The target was a Uma2-family endonuclease from Cryptosporangium, possibly one domain of the full protein: MAAVTSSYDSHLEEEEEAIGWTEDELEMVPEKVRYEIEDGILSVSPRPALWHQRFLLIVATMLDSQCPEEWTPVPEAEIRVYENDKITQSRSPDLMVVPTKLTTTEADRGWVYPQEIALALEIVSRSSRITDRMTKAALYAEWKIPLYLRVESKPRLALYEYRLDTTTGQYRTPMEYLDVFETDDPFPIPLELSQLA

The starting binder was a 120-residue nanobody (VHH): QVQLVETGGGLVQAGGSLRLSCAASGNISGIYTMGWFRQAPGKQRELVAAITKGGVATYADSVKGRFTISRDNTKGSVYLQMNSLKPEDTAVYYCAAIMLGRGRILNAYWGRGTQVTVSS

Structure prediction before any mutation:
Amino acid sequence: MAAVTSSYDSHLEEEEEAIGWTEDELEMVPEKVRYEIEDGILSVSPRPALWHQRFLLIVATMLDSQCPEEWTPVPEAEIRVYENDKITQSRSPDLMVVPTKLTTTEADRGWVYPQEIALALEIVSRSSRITDRMTKAALYAEWKIPLYLRVESKPRLALYEYRLDTTTGQYRTPMEYLDVFETDDPFPIPLELSQLA
Amino acid sequence: QVQLVETGGGLVQAGGSLRLSCAASGNISGIYTMGWFRQAPGKQRELVAAITKGGVATYADSVKGRFTISRDNTKGSVYLQMNSLKPEDTAVYYCAAIMLGRGRILNAYWGRGTQVTVSS
Repeated sequence: MAAVTSSYDSHLEEEEEAIGWTEDELEMVPEKVRYEIEDGILSVSPRPALWHQRFLLIVATMLDSQCPEEWTPVPEAEIRVYENDKITQSRSPDLMVVPTKLTTTEADRGWVYPQEIALALEIVSRSSRITDRMTKAALYAEWKIPLYLRVESKPRLALYEYRLDTTTGQYRTPMEYLDVFETDDPFPIPLELSQLA
Repeated sequence: QVQLVETGGGLVQAGGSLRLSCAASGNISGIYTMGWFRQAPGKQRELVAAITKGGVATYADSVKGRFTISRDNTKGSVYLQMNSLKPEDTAVYYCAAIMLGRGRILNAYWGRGTQVTVSS
């Protein structure tokens, strides 16, 4: 995989500066800016539409009602990967389930490592290209996220379940659900898609 | 591309004042945020102050009330007025800028730094 070159002072470009962003640099990014970091490149995105935020609220509420005490659904939190003390990857799925101990007022951390996530969930309209969807799933599998749920609003309301196969390190062929998604792994999760309609 | 040049550093007695300036050159139209960082020997670099294009300023707790950041968007310049200086403020001060490029990609640019020394 070719290294991604971040922008830096021109007199430093010959020293093989490590890619990525420091936390100090991120402090200069305005708080209202939504971003992701892919191989050290920071991209900004627009705010989500109101329907998206409504779906997110409903899904988070359904998950929260069933999560055991040690797990907590959290909207729009940041996943970070550090390499050489710089952030080289950052993603903010619409919803994730993390250990409850990370959500107390004493913790005050606003991001998680990939290995801390039991579940990631994305809510999309269909605007993503097929290759973008496959790339996101492959990334989450590489990060060993056990369960990835993708809720699509168009052309029809559907949920796709990507379940990690620990023997291959890849997600299994995704399962499609049009009405109800239910599982007991990692905990009871009943998502009734009709409540989003 | 943006290049940043700091000026205004030097030696000053405790209780004194100093004004740092940073001039950006090149394509300055995309600059979102400009700011100042500092690094004392043996310590990690820390944010001192930052200011957005719209004039919203942020300060480290250790400098609030003593330092003021300001910005001239037309010139692409940022300034740090440092009052009531303490020996603990001794550091190399770096100008930094965040620039929005094509494709909604942000980049960070750094100056070479200017030494500020506060004597007791």

The site comprised a helical stretch of the target bearing D24, E25, E27 and M28, the nearby loop residues W21, V29 and P30, and a strand from I41 to V44. At the start, the nanobody's CDR3 lay along that strand and reached W21, while CDR1 and the framework met the helix. Residues are numbered sequentially along each chain, not by an antibody scheme. All structures and outcomes described here were computed, and none was measured in an experiment.

The first variant, I98D in CDR3, was predicted to be very harmful. The binder's I98 had rested against the target's W21 and M28, and with aspartate there the complex could no longer be modelled reliably. The likely reason was the cost of burying a negative charge between an aromatic ring and a methionine, close to an already acidic helix.

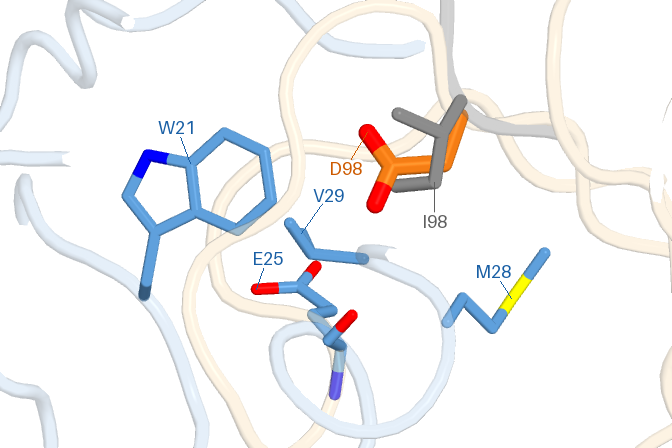
I98D laid onto the earlier pose near target W21, E25, M28 and V29, with the old side chain in gray, the new one in orange and target residues in blue. Here and below, any dashes link polar atoms that lie close in one sampled model; the text follows the consensus of the predictions, so the two can differ.

With R104S and L106F together in CDR3, the modelled interaction got weaker. Serine kept the arginine's contact and backbone hydrogen bond with target V44. Phenylalanine kept the leucine's backbone bond to target L42 and its contacts with V29, L42 and V44, but touched P30 in place of W21. The pose shifted: binder F37 and L47 gained contacts with the helix, while A108 lost W21 and E25, and W110 lost its hydrogen bond to E25. The larger ring may have displaced CDR3, although this variant could not separate the two substitutions.

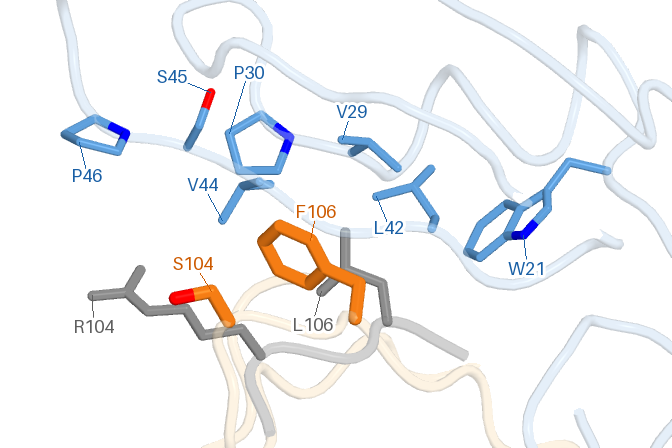
R104S and L106F with target W21, V29, P30, L42 and V44.

A108G, also in CDR3, weakened the predicted interaction sharply. The alanine had touched the target's W21 and E25, whereas glycine made no lasting contact, and binder L106 lost W21 as well. Removing one methyl group probably left a gap beside the tryptophan, and the added backbone flexibility may have loosened the loop.

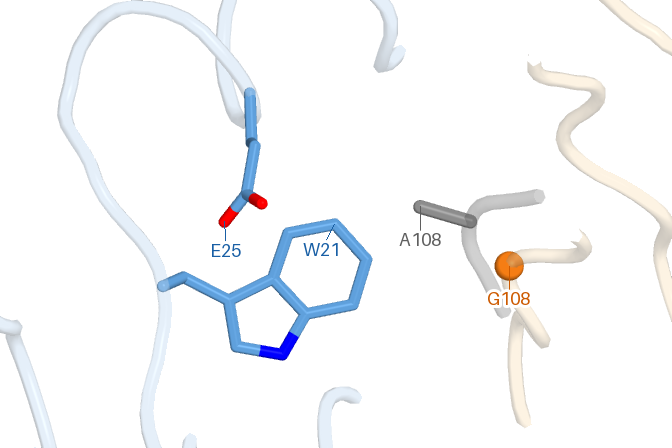
A108G beside target W21 and E25.

T58K in CDR2 was predicted to be helpful, and this variant became the running best. Threonine had made no consistent contact with the target. Lysine formed a salt bridge with target E27 and a hydrogen bond to its backbone, which suggested that a long, positive side chain could exploit an acidic group that the short threonine had missed. The pose adjusted so that binder F37 met E25 and L47 met D24. Binder A96 lost M28, L106 lost W21 and A108 lost E25, but the gains apparently outweighed these losses.

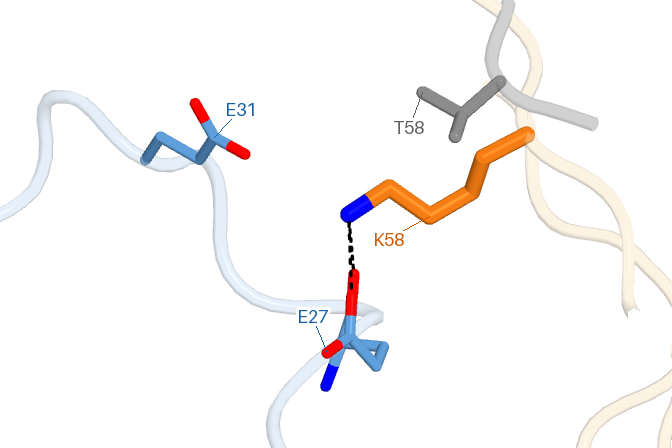
T58K with target E27 and E31.

Adding M34I in CDR1 and A108W to the K58 design made the modelled interaction weaker. Binder position 34 only grazed target M28, as either methionine or isoleucine. Tryptophan at 108 extended the alanine's contact with target W21 to E25 and M28, and the pose moved. The broader contact did not explain the decline. The indole may have been too bulky, or the branched isoleucine may have disturbed the nanobody's interior.

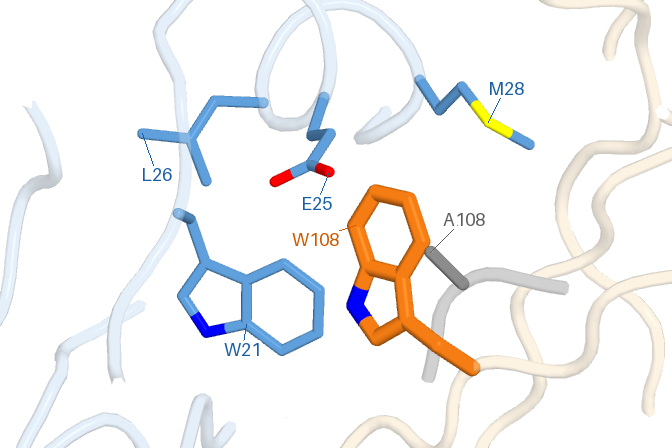
A108W among target W21, E25, L26 and M28.

R104K was predicted to be harmless but brought no gain, so it was not kept. Lysine preserved the contact and backbone hydrogen bond with target V44 and lost only the arginine's contact with P46. A bond between two backbones does not directly involve the side chain, which probably explained the tolerance.

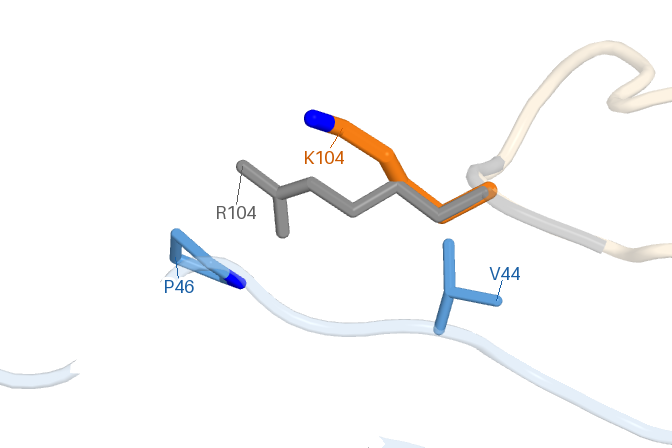
R104K next to target V44 and P46.

The pairing of G35L in CDR1 with I105V in CDR3 was strongly harmful in the prediction. In the running best, G35 lay at the very edge of contact with target M28, and I105 leaned on target I41 in the strand. The variant had no dependable placement on the target. Crowding near M28 and reduced cover of I41 were both possible causes, and this variant alone could not distinguish them.

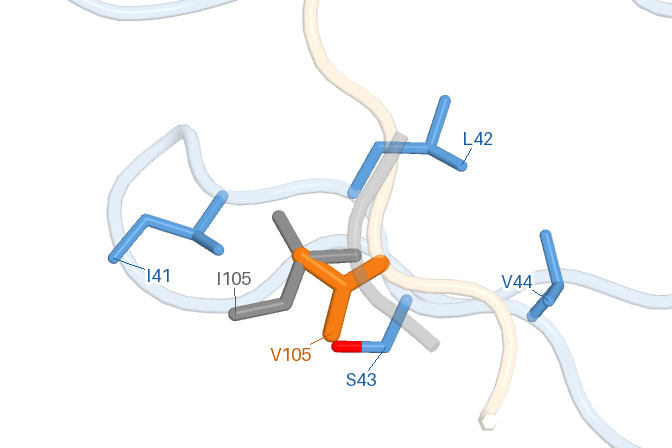
I105V laid onto the earlier pose, with target I41, L42, S43 and V44.

G35D also left the modelled interaction far weaker. The glycine's marginal contact with target M28 gave way to a complex that could not be placed with any certainty. Aspartate added both volume and negative charge beside a hydrophobic residue on an acidic helix, and either could have been responsible.

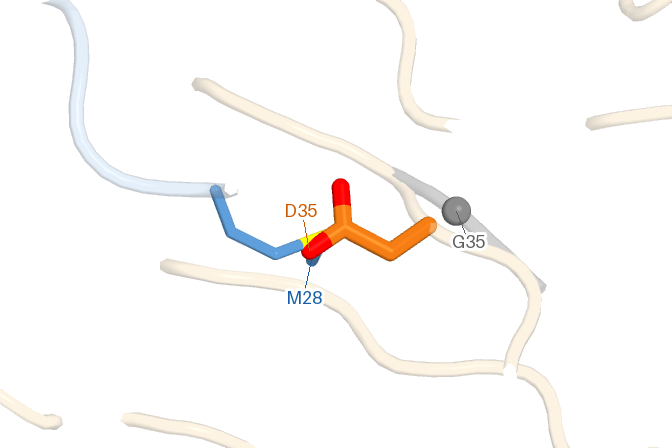
G35D laid onto the earlier pose beside target M28.

On its own, G35L was predicted to be very harmful. Again no trustworthy complex emerged, even though leucine is chemically a good partner for methionine. Since a charged and a nonpolar side chain had both failed, the simplest inference was that glycine left room needed by target M28 or by neighbouring binder residues. G35L was also sufficient to explain the earlier double substitution, leaving the effect of I105V unknown.

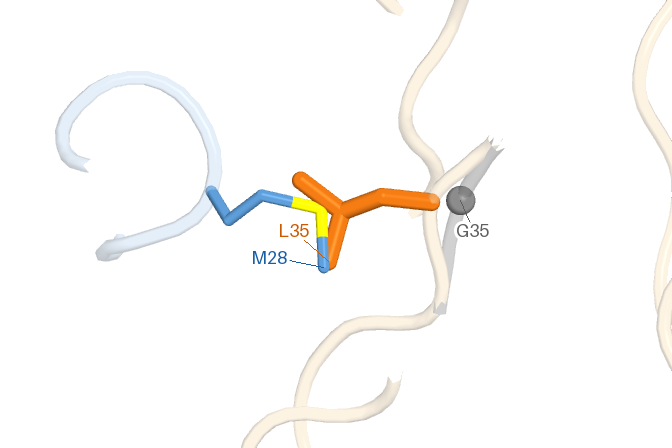
G35L laid onto the earlier pose beside target M28.

Next door, M34V caused a large drop in predicted binding. The methionine had only brushed target M28, so its contacts did not explain why the valine variant lacked a reliable pose. This position usually points into a nanobody's core, and a shorter, branched side chain may have altered the support for the neighbouring T33 and G35. The result also raised the possibility that M34I had contributed to the earlier decline with A108W.

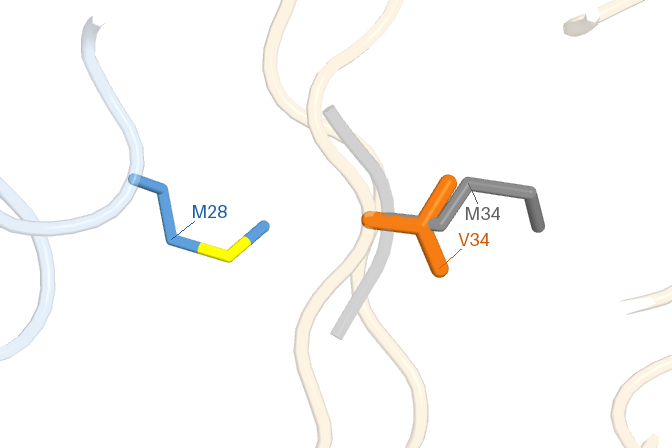
M34V laid onto the earlier pose near target M28.

The modelled interaction got much weaker with L100Q in CDR3. Leucine had made only glancing contact with target V44, and glutamine made none that persisted. In the shifted pose, binder F37 lost E25, and L47 lost its contact and backbone hydrogen bond with D24. Meanwhile A96 regained M28, A108 regained E25 and W110 recovered its hydrogen bond to E25. So small a direct contact hardly accounted for the size of the effect, and the leucine may instead have helped to hold CDR3 in shape.

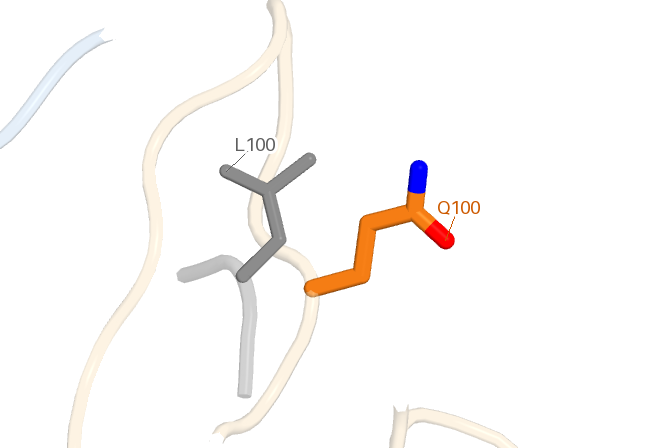
L100Q with the old binder laid onto the new pose and no target residue close enough to be drawn.

L106W was predicted to be harmful. Tryptophan retained the backbone hydrogen bond with target L42 and the contacts with L42 and V44, but exchanged V29 for P30 as the pose shifted. Phenylalanine at this position had likewise reached P30 in a variant with a weaker prediction. Together they suggested that the space between the target's loop and strand fitted leucine better than an aromatic ring.

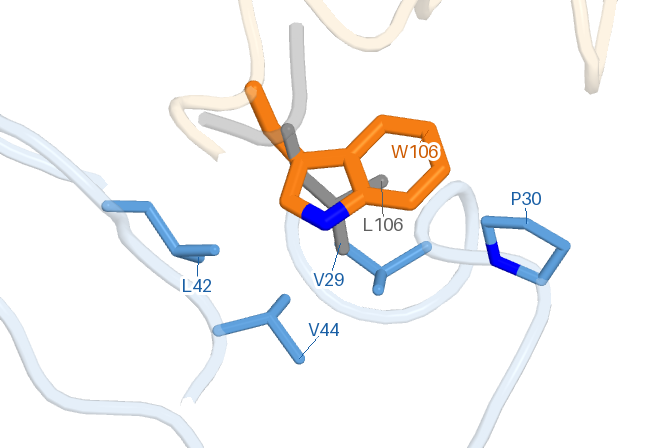
L106W with target V29, P30, L42 and V44.

For T33F in CDR1, the prediction was a much weaker interaction. Threonine had both touched target M28 and hydrogen-bonded to its backbone, and with phenylalanine no credible binding arrangement was found. The substitution removed the hydroxyl and introduced a large ring close to the target's main chain, so a lost bond and a clash were both plausible.

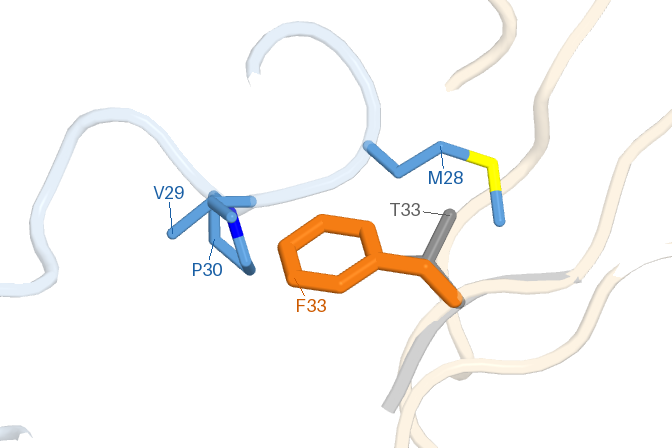
T33F laid onto the earlier pose, with target M28, V29 and P30.

Combining Y32F in CDR1 with I98F left the modelled interaction essentially unchanged, and neither was carried forward. F32 lay against target P30 as the tyrosine had, suggesting that the ring was enough for this contact. F98 kept target W21 and M28 and added E25, while binder L106 lost V44. Unless the two effects cancelled, position 98 appeared to accommodate a larger hydrophobic side chain far more readily than it had the aspartate.

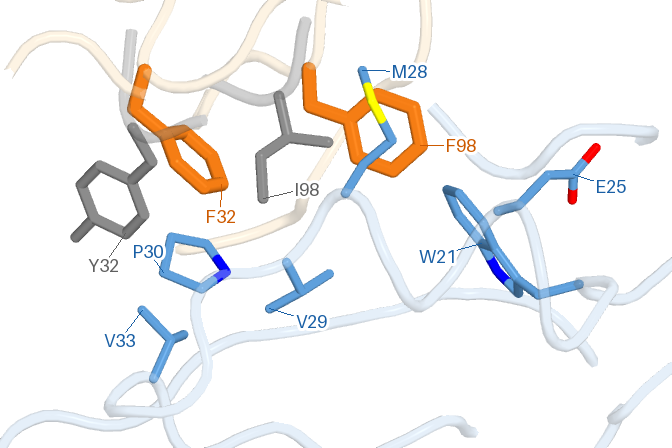
Y32F and I98F with target W21, E25, M28, V29 and P30.

With I98L and A108L, the modelled interaction got stronger, and the variant became the new running best, carrying both leucines along with K58. L98 kept the isoleucine's contacts with target W21 and M28 and added V29. L108 reached E25 and M28 as well as W21, which alone had been touched by the alanine, and the pose shifted. The leucines probably filled the space around W21 and M28 more snugly, though neither could be credited separately. Tryptophan at 108 had touched the same target residues in a variant that fared worse, so reaching them did not in itself guarantee a gain.

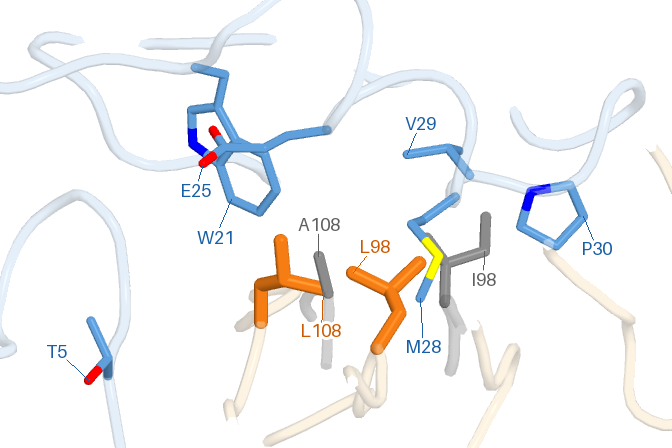
I98L and A108L with target W21, E25, M28, V29 and P30.

M99L and R104N, both in CDR3, were predicted to be harmless together, and the running best stayed as it was. Neither residue at binder position 99 engaged the target consistently. Asparagine at 104 kept the backbone hydrogen bond with target V44 but gave up the arginine's other contact with it, and binder L106 lost V29. These losses seemed to cost little.

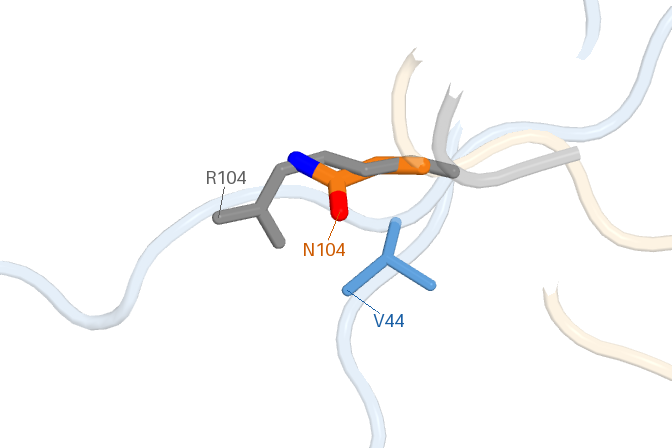
R104N beside target V44.

Predicted binding fell when M34L was combined with L108N. Leucine at 34 remained as peripheral to target M28 as methionine had been. Asparagine at 108 kept target W21 but lost E25 and M28, consistent with a polar amide being a poorer filler for this largely nonpolar spot. M34L may have shared the blame, since every variant that replaced M34 had fared worse.

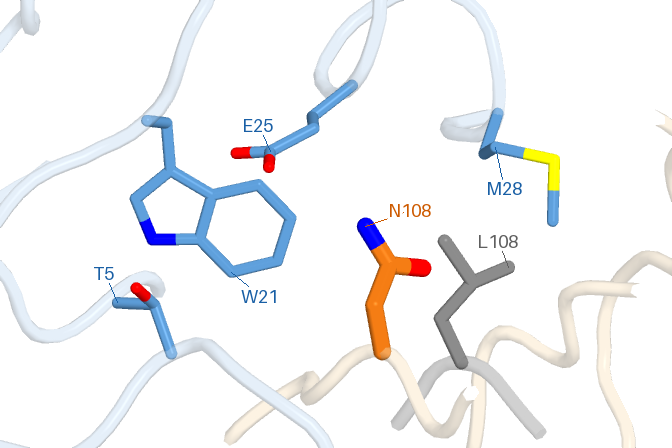
L108N with target T5, W21, E25 and M28.

R104G made no appreciable difference to the modelled interaction and was not adopted. Even without a side chain, position 104 kept its backbone hydrogen bond to target V44. The arginine's additional contact with V44 disappeared, and binder L100 now touched that valine. Along with the lysine and asparagine variants, this indicated that the main chain did the work here, and it made L106F the likelier cause of the earlier decline with R104S.

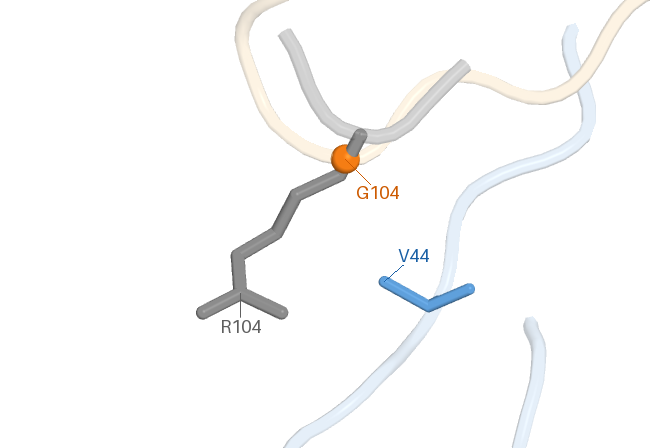
R104G beside target V44.

The best design overall carried T58K, I98L and A108L. Its predicted interaction was far stronger than that of the starting nanobody, and its interface was modelled with confidence.

Its sequence was: QVQLVETGGGLVQAGGSLRLSCAASGNISGIYTMGWFRQAPGKQRELVAAITKGGVAKYADSVKGRFTISRDNTKGSVYLQMNSLKPEDTAVYYCAALMLGRGRILNLYWGRGTQVTVSS

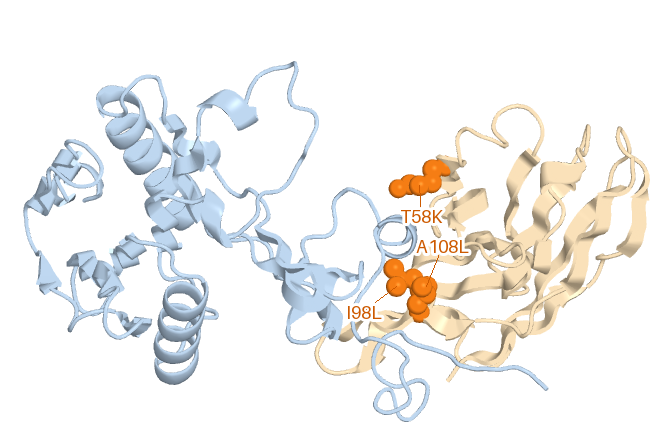
The final complex, with the target in pale blue, the binder in pale orange and the side chains that differ from the start as orange spheres.

On this target, the predictions favored a close hydrophobic fit around W21 and M28. Leucines at binder positions 98 and 108 supplied it best, with F37 also meeting M28. Aspartate at 98 and glycine at 108 were strongly disfavored, and variants with tryptophan or asparagine at 108 did worse, though both also carried a substitution at 34. Near M28, the predictions favored keeping the small, hydrogen-bonding T33, the empty space at G35 and methionine at 34. On the acidic helix, they favored lysine at binder position 58 to pair with target E27, while the framework's F37, L47 and W110 covered D24, E25 and E27 between them.

Along the target's strand, the favored designs kept backbone hydrogen bonds from binder positions 104 and 106 to V44 and L42, with I105 against I41. Position 106 was best left as leucine rather than an aromatic residue, and L100 was worth preserving despite its slight contact. The side chain at 104 was the freest to vary, tolerating lysine, asparagine and even glycine with little predicted change.